The target was a TIGR02450 family Trp-rich protein from Gammaproteobacteria.

Target sequence: MHQINPNKLLLSKWTSTSPQYKEKHFIVTKLIRDEEETVIECVLEAVINKNQHTTPWQVLKSSDNWQQGWK

Starting minibinder sequence: SLHEEKELRKFIKKLILLIKLAAYFKKKGQYKKAEIVYYIILKEIDEYEKRNGGDDDEILRRVILIAASAISDIFADEEEDENQ

Structure prediction before any mutation:
């Protein structure tokens, strides 16, 4: 499991270990917060095509599914 | 520092050349070679940030975003090219 501070996720680089649709490399382009300013979701943008995926930020904790950086 | 600025300029020049090369291969229909250059670009960015991005470097982050957008512009048209 990755140790992540979600407030520092913006512009971080990520690699999917099980890429789909040629989408292997991502960058976090947006953080989504609740009314108490707690980060709840992030937007992962695929580098190859700019497709954006909004997801609970905690999915990035899984080292089985995600690597930090562009590997 | 002056060293960091010189290294960043070298890095930017390398990225520009690699991006132009990927665009060249894509235009020539050499899609596999273009894809190889794409992966080279991503590796170069990751390695540069690992060596040089110890602090929050706003300039480096903007360079990375601009490069990613340029890469995406090259490869986002891939579906149209393949349908020709």
């Amino acid at each position: 499991m990755h140790q992540i501070n979600p407030n520092k996720l913006l512009l971080s680089k990520w690699t999917s270990t099980s890429p789909q649709y040629k989408e292997k490399h991502f960058i976090v382009t947006k953080l989504i917060r609740d009314e108490e300013e707690t980060v709840i979701e992030c937007v992962l943008e695929a580098v190859i095509n700019k497709n954006q995926h909004t997801t609970p930020w905690q999915v990035l904790k899984s080292s089985d599914n995600w690597q930090q950086g562009w590997k | 520092s002056l060293h960091e600025e010189k290294e960043l300029r070298k890095f930017i020049k390398k990225l520009i050349l690699l991006i132009k090369l990927a665009a060249y291969f894509k235009k020539k229909g050499q899609y596999k070679k273009a894809e190889i250059v794409y992966y080279i670009i991503l590796k170069e960015i990751d390695e540069y940030e690992k060596r040089n991005g110890g602090d929050d470097d706003e300039i480096l982050r903007r360079v990375i975003l601009i490069a990613a957008s340029a890469i995406s512009d090259i490869f986002a048209d891939e579906e149209e090219d393949e349908n020709q």

All structures and binding changes described here were computational predictions, not measurements.

## Round 1: A68D

A68D likely made a far poorer binder than the starting design. Ala68, on binder helix 3, had only grazed target Val47, and with aspartate there the binder could not be placed reliably. Burying a charge beside a hydrophobic side chain was probably costly.

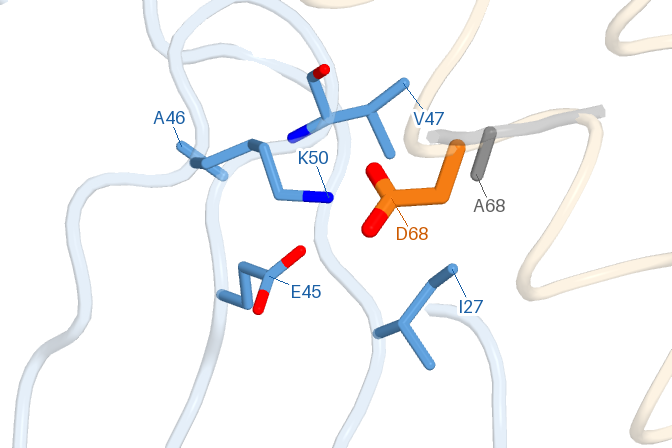
A68D near target Ile27, Glu45, Ala46, Val47 and Lys50, with the old side chain gray, the new one orange and target residues blue. The close-ups each come from a single predicted structure, whose polar contacts are dashed; some don't hold up in repeat predictions, and the text doesn't count them.

## Round 2: A68T

After A68T, the binder showed a predicted gain in affinity over the starting design. Threonine rested against target Val47 and Trp70, and binder Tyr38 gained a hydrogen bond to target His25. A slightly larger, uncharged side chain apparently filled space that alanine had left open. The substitution was carried forward.

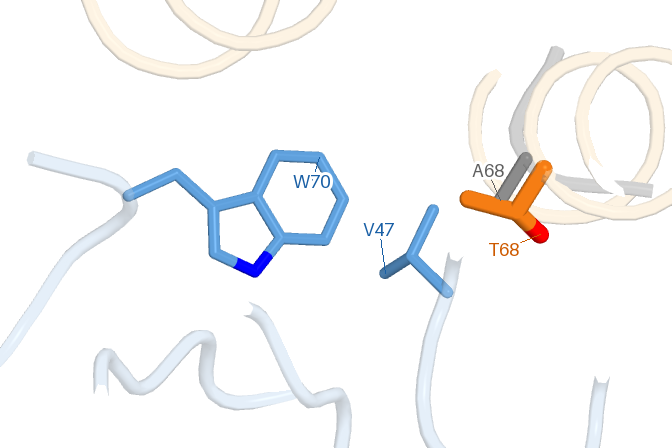
A68T with target Val47 and Trp70.

## Round 3: Y39L/S72L

Predicted affinity following Y39L/S72L turned out far lower than that of the best design so far. Binder Tyr39 had lain against target His25, and Ser72 against target Asn49 and Lys50, but the variant gave no dependable complex. Either the lost aromatic ring or the added bulk at position 72 could have been responsible.

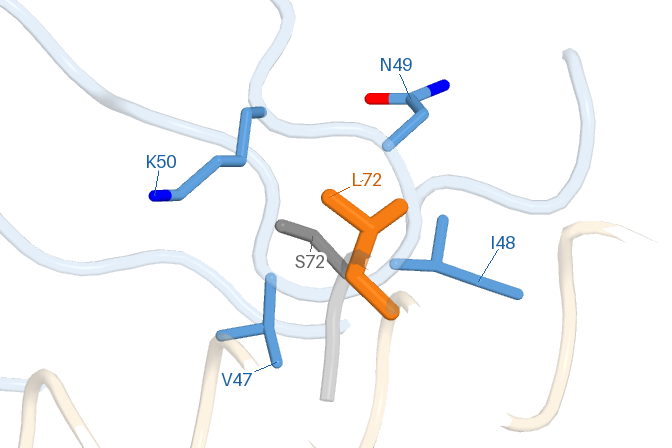
S72L with target Val47, Ile48, Asn49 and Lys50.

## Round 4: Y39E

Introduced into the best design so far, Y39E was a setback for predicted binding. Where tyrosine had packed against target His25, glutamate only brushed that residue and its neighbour Lys24. Binder Leu42 gained contact with target Val47, while Ser72 lost target Asn49. A flexible carboxylate seemed a poor replacement for the broad face of a ring.

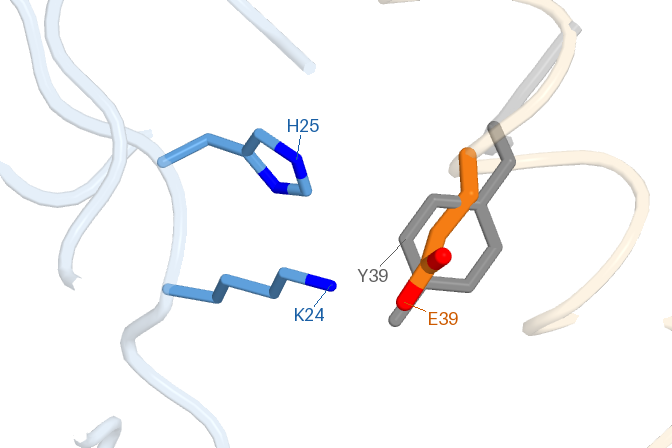
Y39E with target Lys24 and His25.

## Round 5: L65A

Once L65A was introduced, the design became a weaker binder in the prediction. Leucine had packed against target Leu11, whereas alanine made no lasting contact, presumably being too short to preserve this hydrophobic pairing. Binder Tyr38 also lost its hydrogen bond to target His25, and Ser72 its contact with target Asn49.

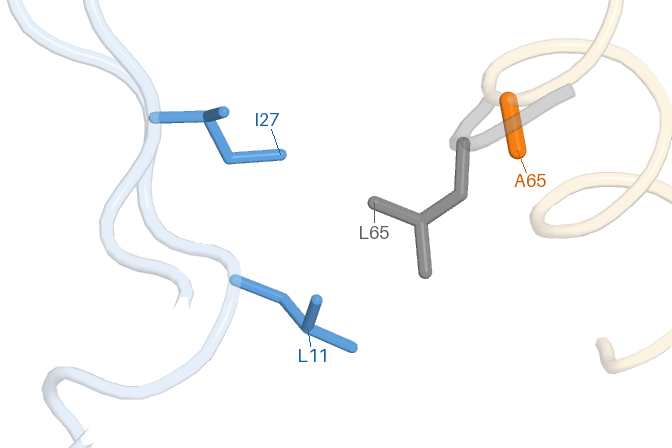
L65A with target Leu11 and Ile27.

## Round 6: E49L

E49L likely gave a poorer binder than the best design so far. Leucine still touched target Lys13 but could not reproduce the glutamate's salt bridge. Nearby, binder Asp46 lost its packing against target Gly69 and Trp70 and its hydrogen bond to the Trp70 backbone. New contacts, including a salt bridge from binder Glu79 to target Lys22, apparently did not compensate.

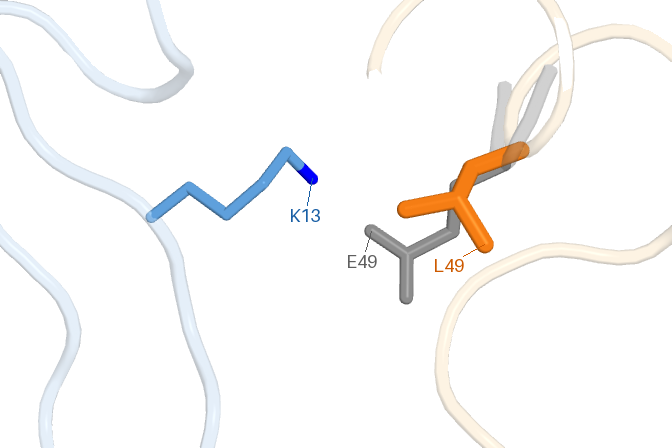
E49L with target Lys13.

## Round 7: I45V/E49V

After I45V/E49V, the binder showed a large loss in computed affinity, and its placement became uncertain. The pair shortened a side chain that had packed against target Trp70 and removed a salt bridge to target Lys13. Round 6 suggested that the lost charge contributed, although the two effects were not separated.

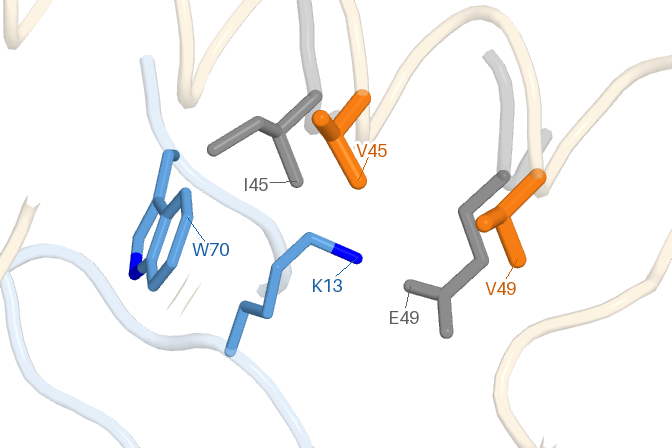
I45V/E49V laid onto the earlier design's pose, with target Lys13 and Trp70.

## Round 8: K43H/L60F

Predicted affinity following K43H/L60F turned out higher. Neither position 43 on helix 2 nor position 60 on helix 3 touched the target consistently, before or after. Binder Tyr38 gained packing against target His25, while Asp46 lost packing against target Trp70. These shifts did not clearly explain the gain. Both substitutions joined A68T in the best design so far.

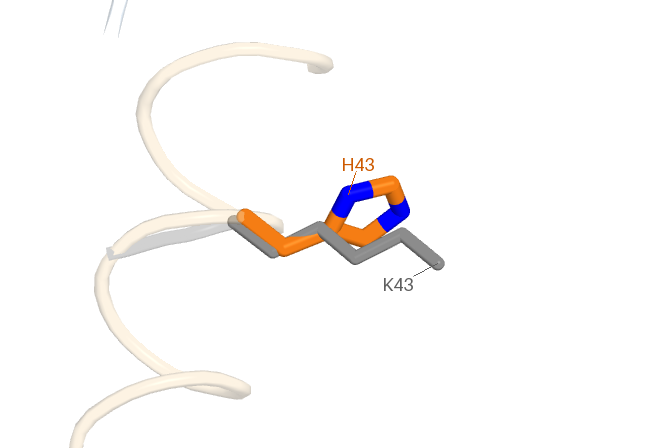
K43H, with no target residue close enough to be drawn.

## Round 9: L42I/E49Q/S72I

Introduced together, L42I/E49Q/S72I were a severe setback for modelled binding and left no reliable complex. Binder Leu42 had spanned target His25 and Trp70, Glu49 had paired with target Lys13, and Ser72 had adjoined target Asn49 and Lys50. Altered branching, lost charge and added bulk were all plausible causes.

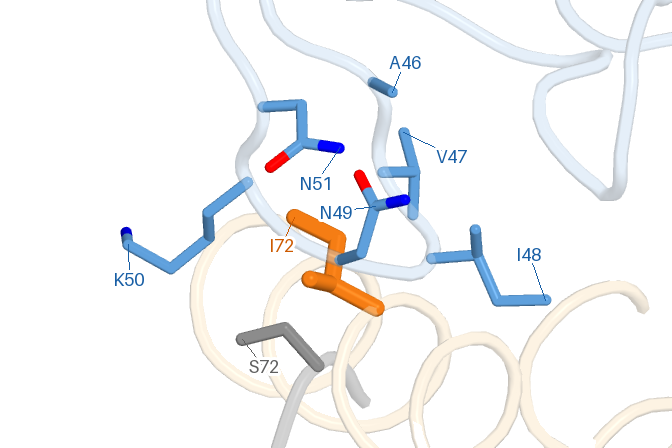
S72I laid onto the earlier design's pose, with target residues Ala46 through Asn51.

## Round 10: I45A/D46Y/E49R

With I45A/D46Y/E49R, the design was predicted to become a far weaker binder, with no well-defined position on the target. Binder Asp46 had formed salt bridges to target Lys13 and Lys71, and Glu49 another to Lys13. Both acids were now gone, and arginine may have been repelled by the lysines. Alanine also offered target Trp70 less surface than binder Ile45 had.

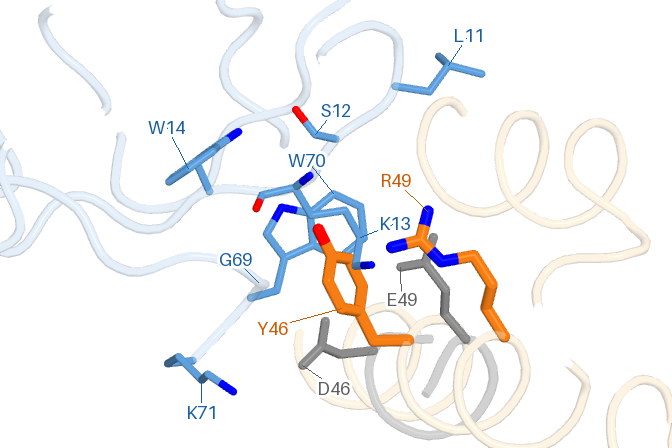
D46Y/E49R laid onto the earlier design's pose, with target residues including Lys13, Trp70 and Lys71.

## Round 11: I45L/R61K/S72D

I45L/R61K/S72D likely produced a far poorer binder than the best design so far. Yet each position kept its target partners: Leu45 met Trp70, Lys61 met Leu11, and Asp72 met Asn49 and Lys50. Only the contact between binder Ala76 and target Asn49 disappeared, which left the size of the loss unexplained.

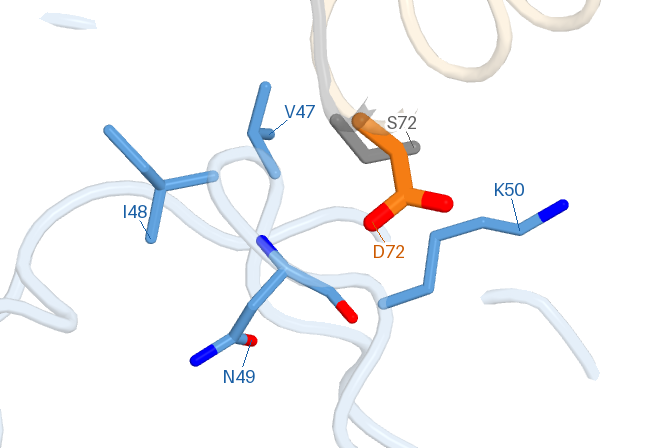
S72D with target Val47, Ile48, Asn49 and Lys50.

## Round 12: Y39E/D73A

After Y39E/D73A, the binder showed a steep loss in predicted affinity. Glutamate again failed to replace the tyrosine's packing, merely skimming target Lys24, His25 and Lys71. Binder position 73 had no regular target partner in either form. The loss exceeded that in round 4, but the parent design also differed, so D73A could not be assigned the difference with certainty.

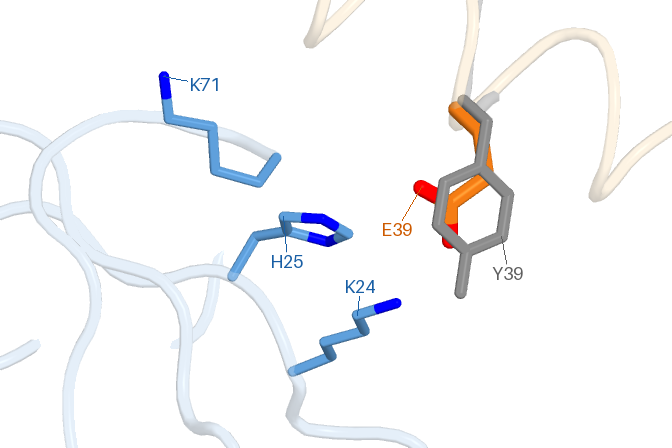
Y39E with target Lys24, His25 and Lys71.

## Round 13: E49I

Computed affinity following E49I turned out far lower, and the binder could not be positioned with confidence. Like leucine, isoleucine lacked the charge for a salt bridge to target Lys13. Its branching close to the backbone, which suits helices less well, may have added to the cost.

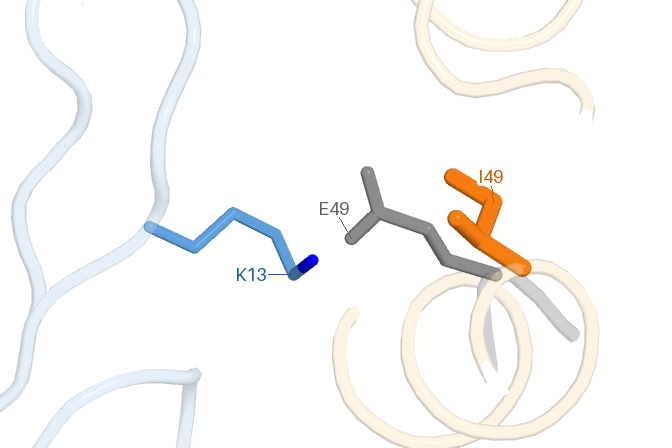
E49I laid onto the earlier design's pose, with target Lys13.

## Round 14: D46Q

Introduced alone, D46Q was a major setback for predicted binding and yielded no trustworthy complex. Aspartate had bridged target Lys13 and Lys71, touched Gly69 and hydrogen-bonded to the Trp70 backbone. Glutamine can form hydrogen bonds but is neutral and longer, which suggested that this site depended on charge, short reach or both.

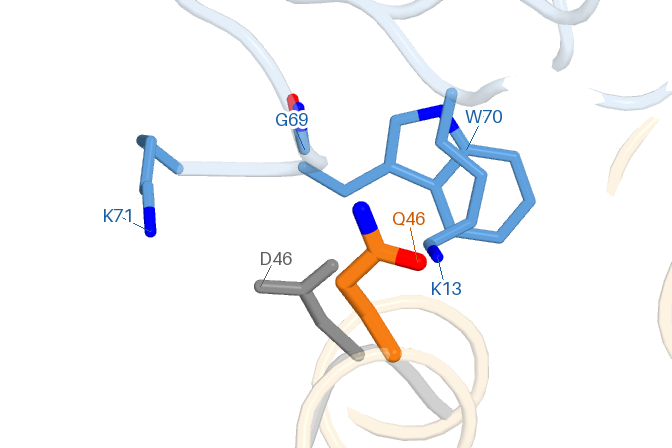
D46Q laid onto the earlier design's pose, with target Lys13, Gly69, Trp70 and Lys71.

## Round 15: L42F/F75Y/D81A

Once L42F/F75Y/D81A was introduced, the design became a much weaker binder in the prediction, and its bound arrangement was uncertain. Phenylalanine may have crowded the space leucine had occupied beside target His25 and Trp70, while Tyr75 added a polar hydroxyl to a ring that had rested on target Ile48. Binder Asp81 had made no persistent contact. No single cause was isolated.

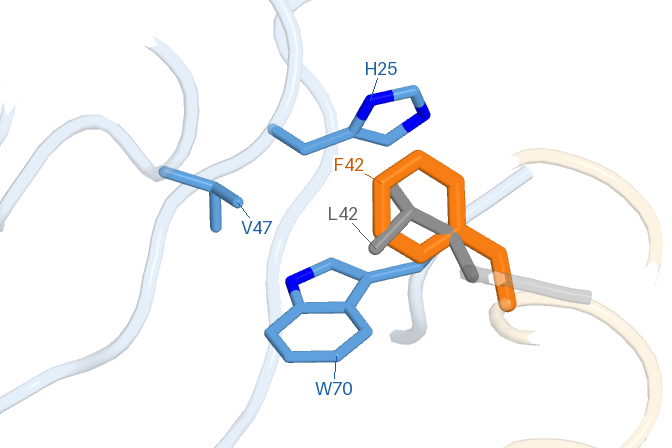
L42F with target His25, Val47 and Trp70.

## Round 16: R61Q/S72T

R61Q/S72T likely made a far poorer binder than the best design so far. Gln61 still met target Leu11, and Thr72 kept the serine's contacts while adding a hydrogen bond to the backbone of target Val47. However, binder Asp46 lost its packing and salt bridge with target Lys13, which may have outweighed the new bond.

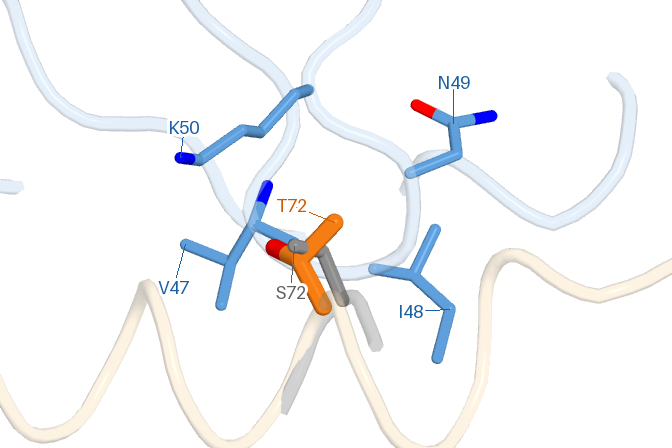
S72T with target Val47, Ile48, Asn49 and Lys50.

## Round 17: F75V

After F75V, the binder showed a large loss in expected affinity, and no convincing complex emerged. The phenylalanine ring had lain against target Ile48, and valine was probably too short to maintain this hydrophobic contact.

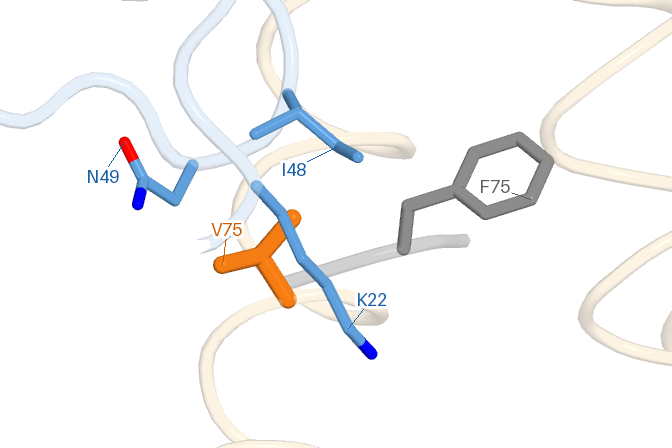
F75V laid onto the earlier design's pose, with target Lys22, Ile48 and Asn49.

## Round 18: K6R/I64T/I66S

Predicted affinity following K6R/I64T/I66S turned out higher than that of the best design so far. Ile64 had only grazed target Ile27 and Trp70, whereas Thr64 settled against Trp70, and binder Ser69 regained a hydrogen bond to target Lys50 seen in the starting design. Binder positions 6 and 66 had no stable target contacts before or after. Threonine may have fitted better beside the indole ring, but its effect was not isolated. All three substitutions were kept.

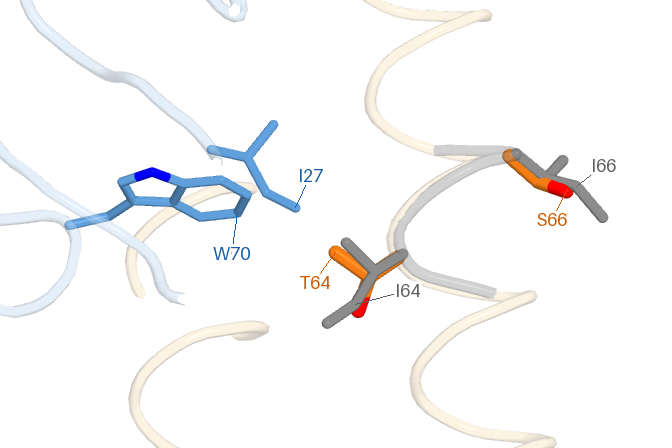
I64T/I66S with target Ile27 and Trp70.

## The resulting design and the target's preferences

The best design overall carried K6R/K43H/L60F/I64T/I66S/A68T and was predicted to bind far better than the starting design, through a confidently modelled interface.

Final sequence: SLHEERELRKFIKKLILLIKLAAYFKKKGQYKKAEIVYYIILHEIDEYEKRNGGDDDEIFRRVTLSATSAISDIFADEEEDENQ

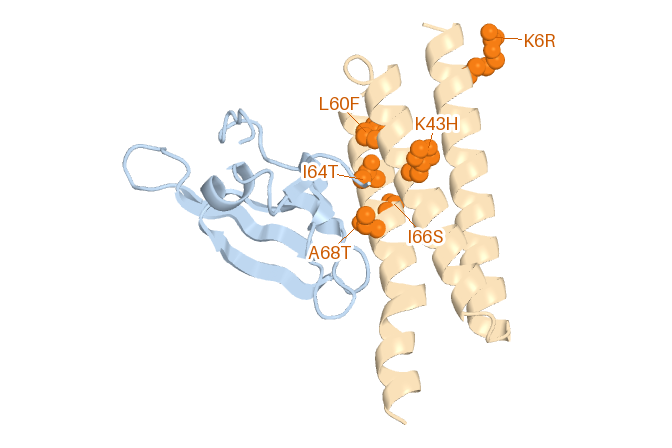
The final complex, with the target pale blue, the binder pale orange and side chains that differ from the start as orange spheres.

On binder helix 2, the predictions favored acidic side chains facing target Lys13, namely Glu49 and Asp46, the latter also bonding to the backbone of target Trp70. Beside them, binder Tyr38, Tyr39, Leu42 and Ile45 covered target His25 and Trp70 with aromatic and aliphatic surface. On helix 3, they favored leucine at 65 against target Leu11, a small uncharged threonine at 68 against target Val47 and Trp70, and a large hydrophobic ring at 75 against target Ile48. Threonine at 64 and serine at 72 also appeared preferable, although both positions were varied only alongside others.

The predictions argued against removing either of the two acids, shortening binder Leu65 or Phe75, or placing a negative charge at 39 or 68. Overall, they favored a binder that kept its salt bridges to target Lys13 and its existing hydrophobic contacts, while fitting small, neutral side chains closely against target Trp70.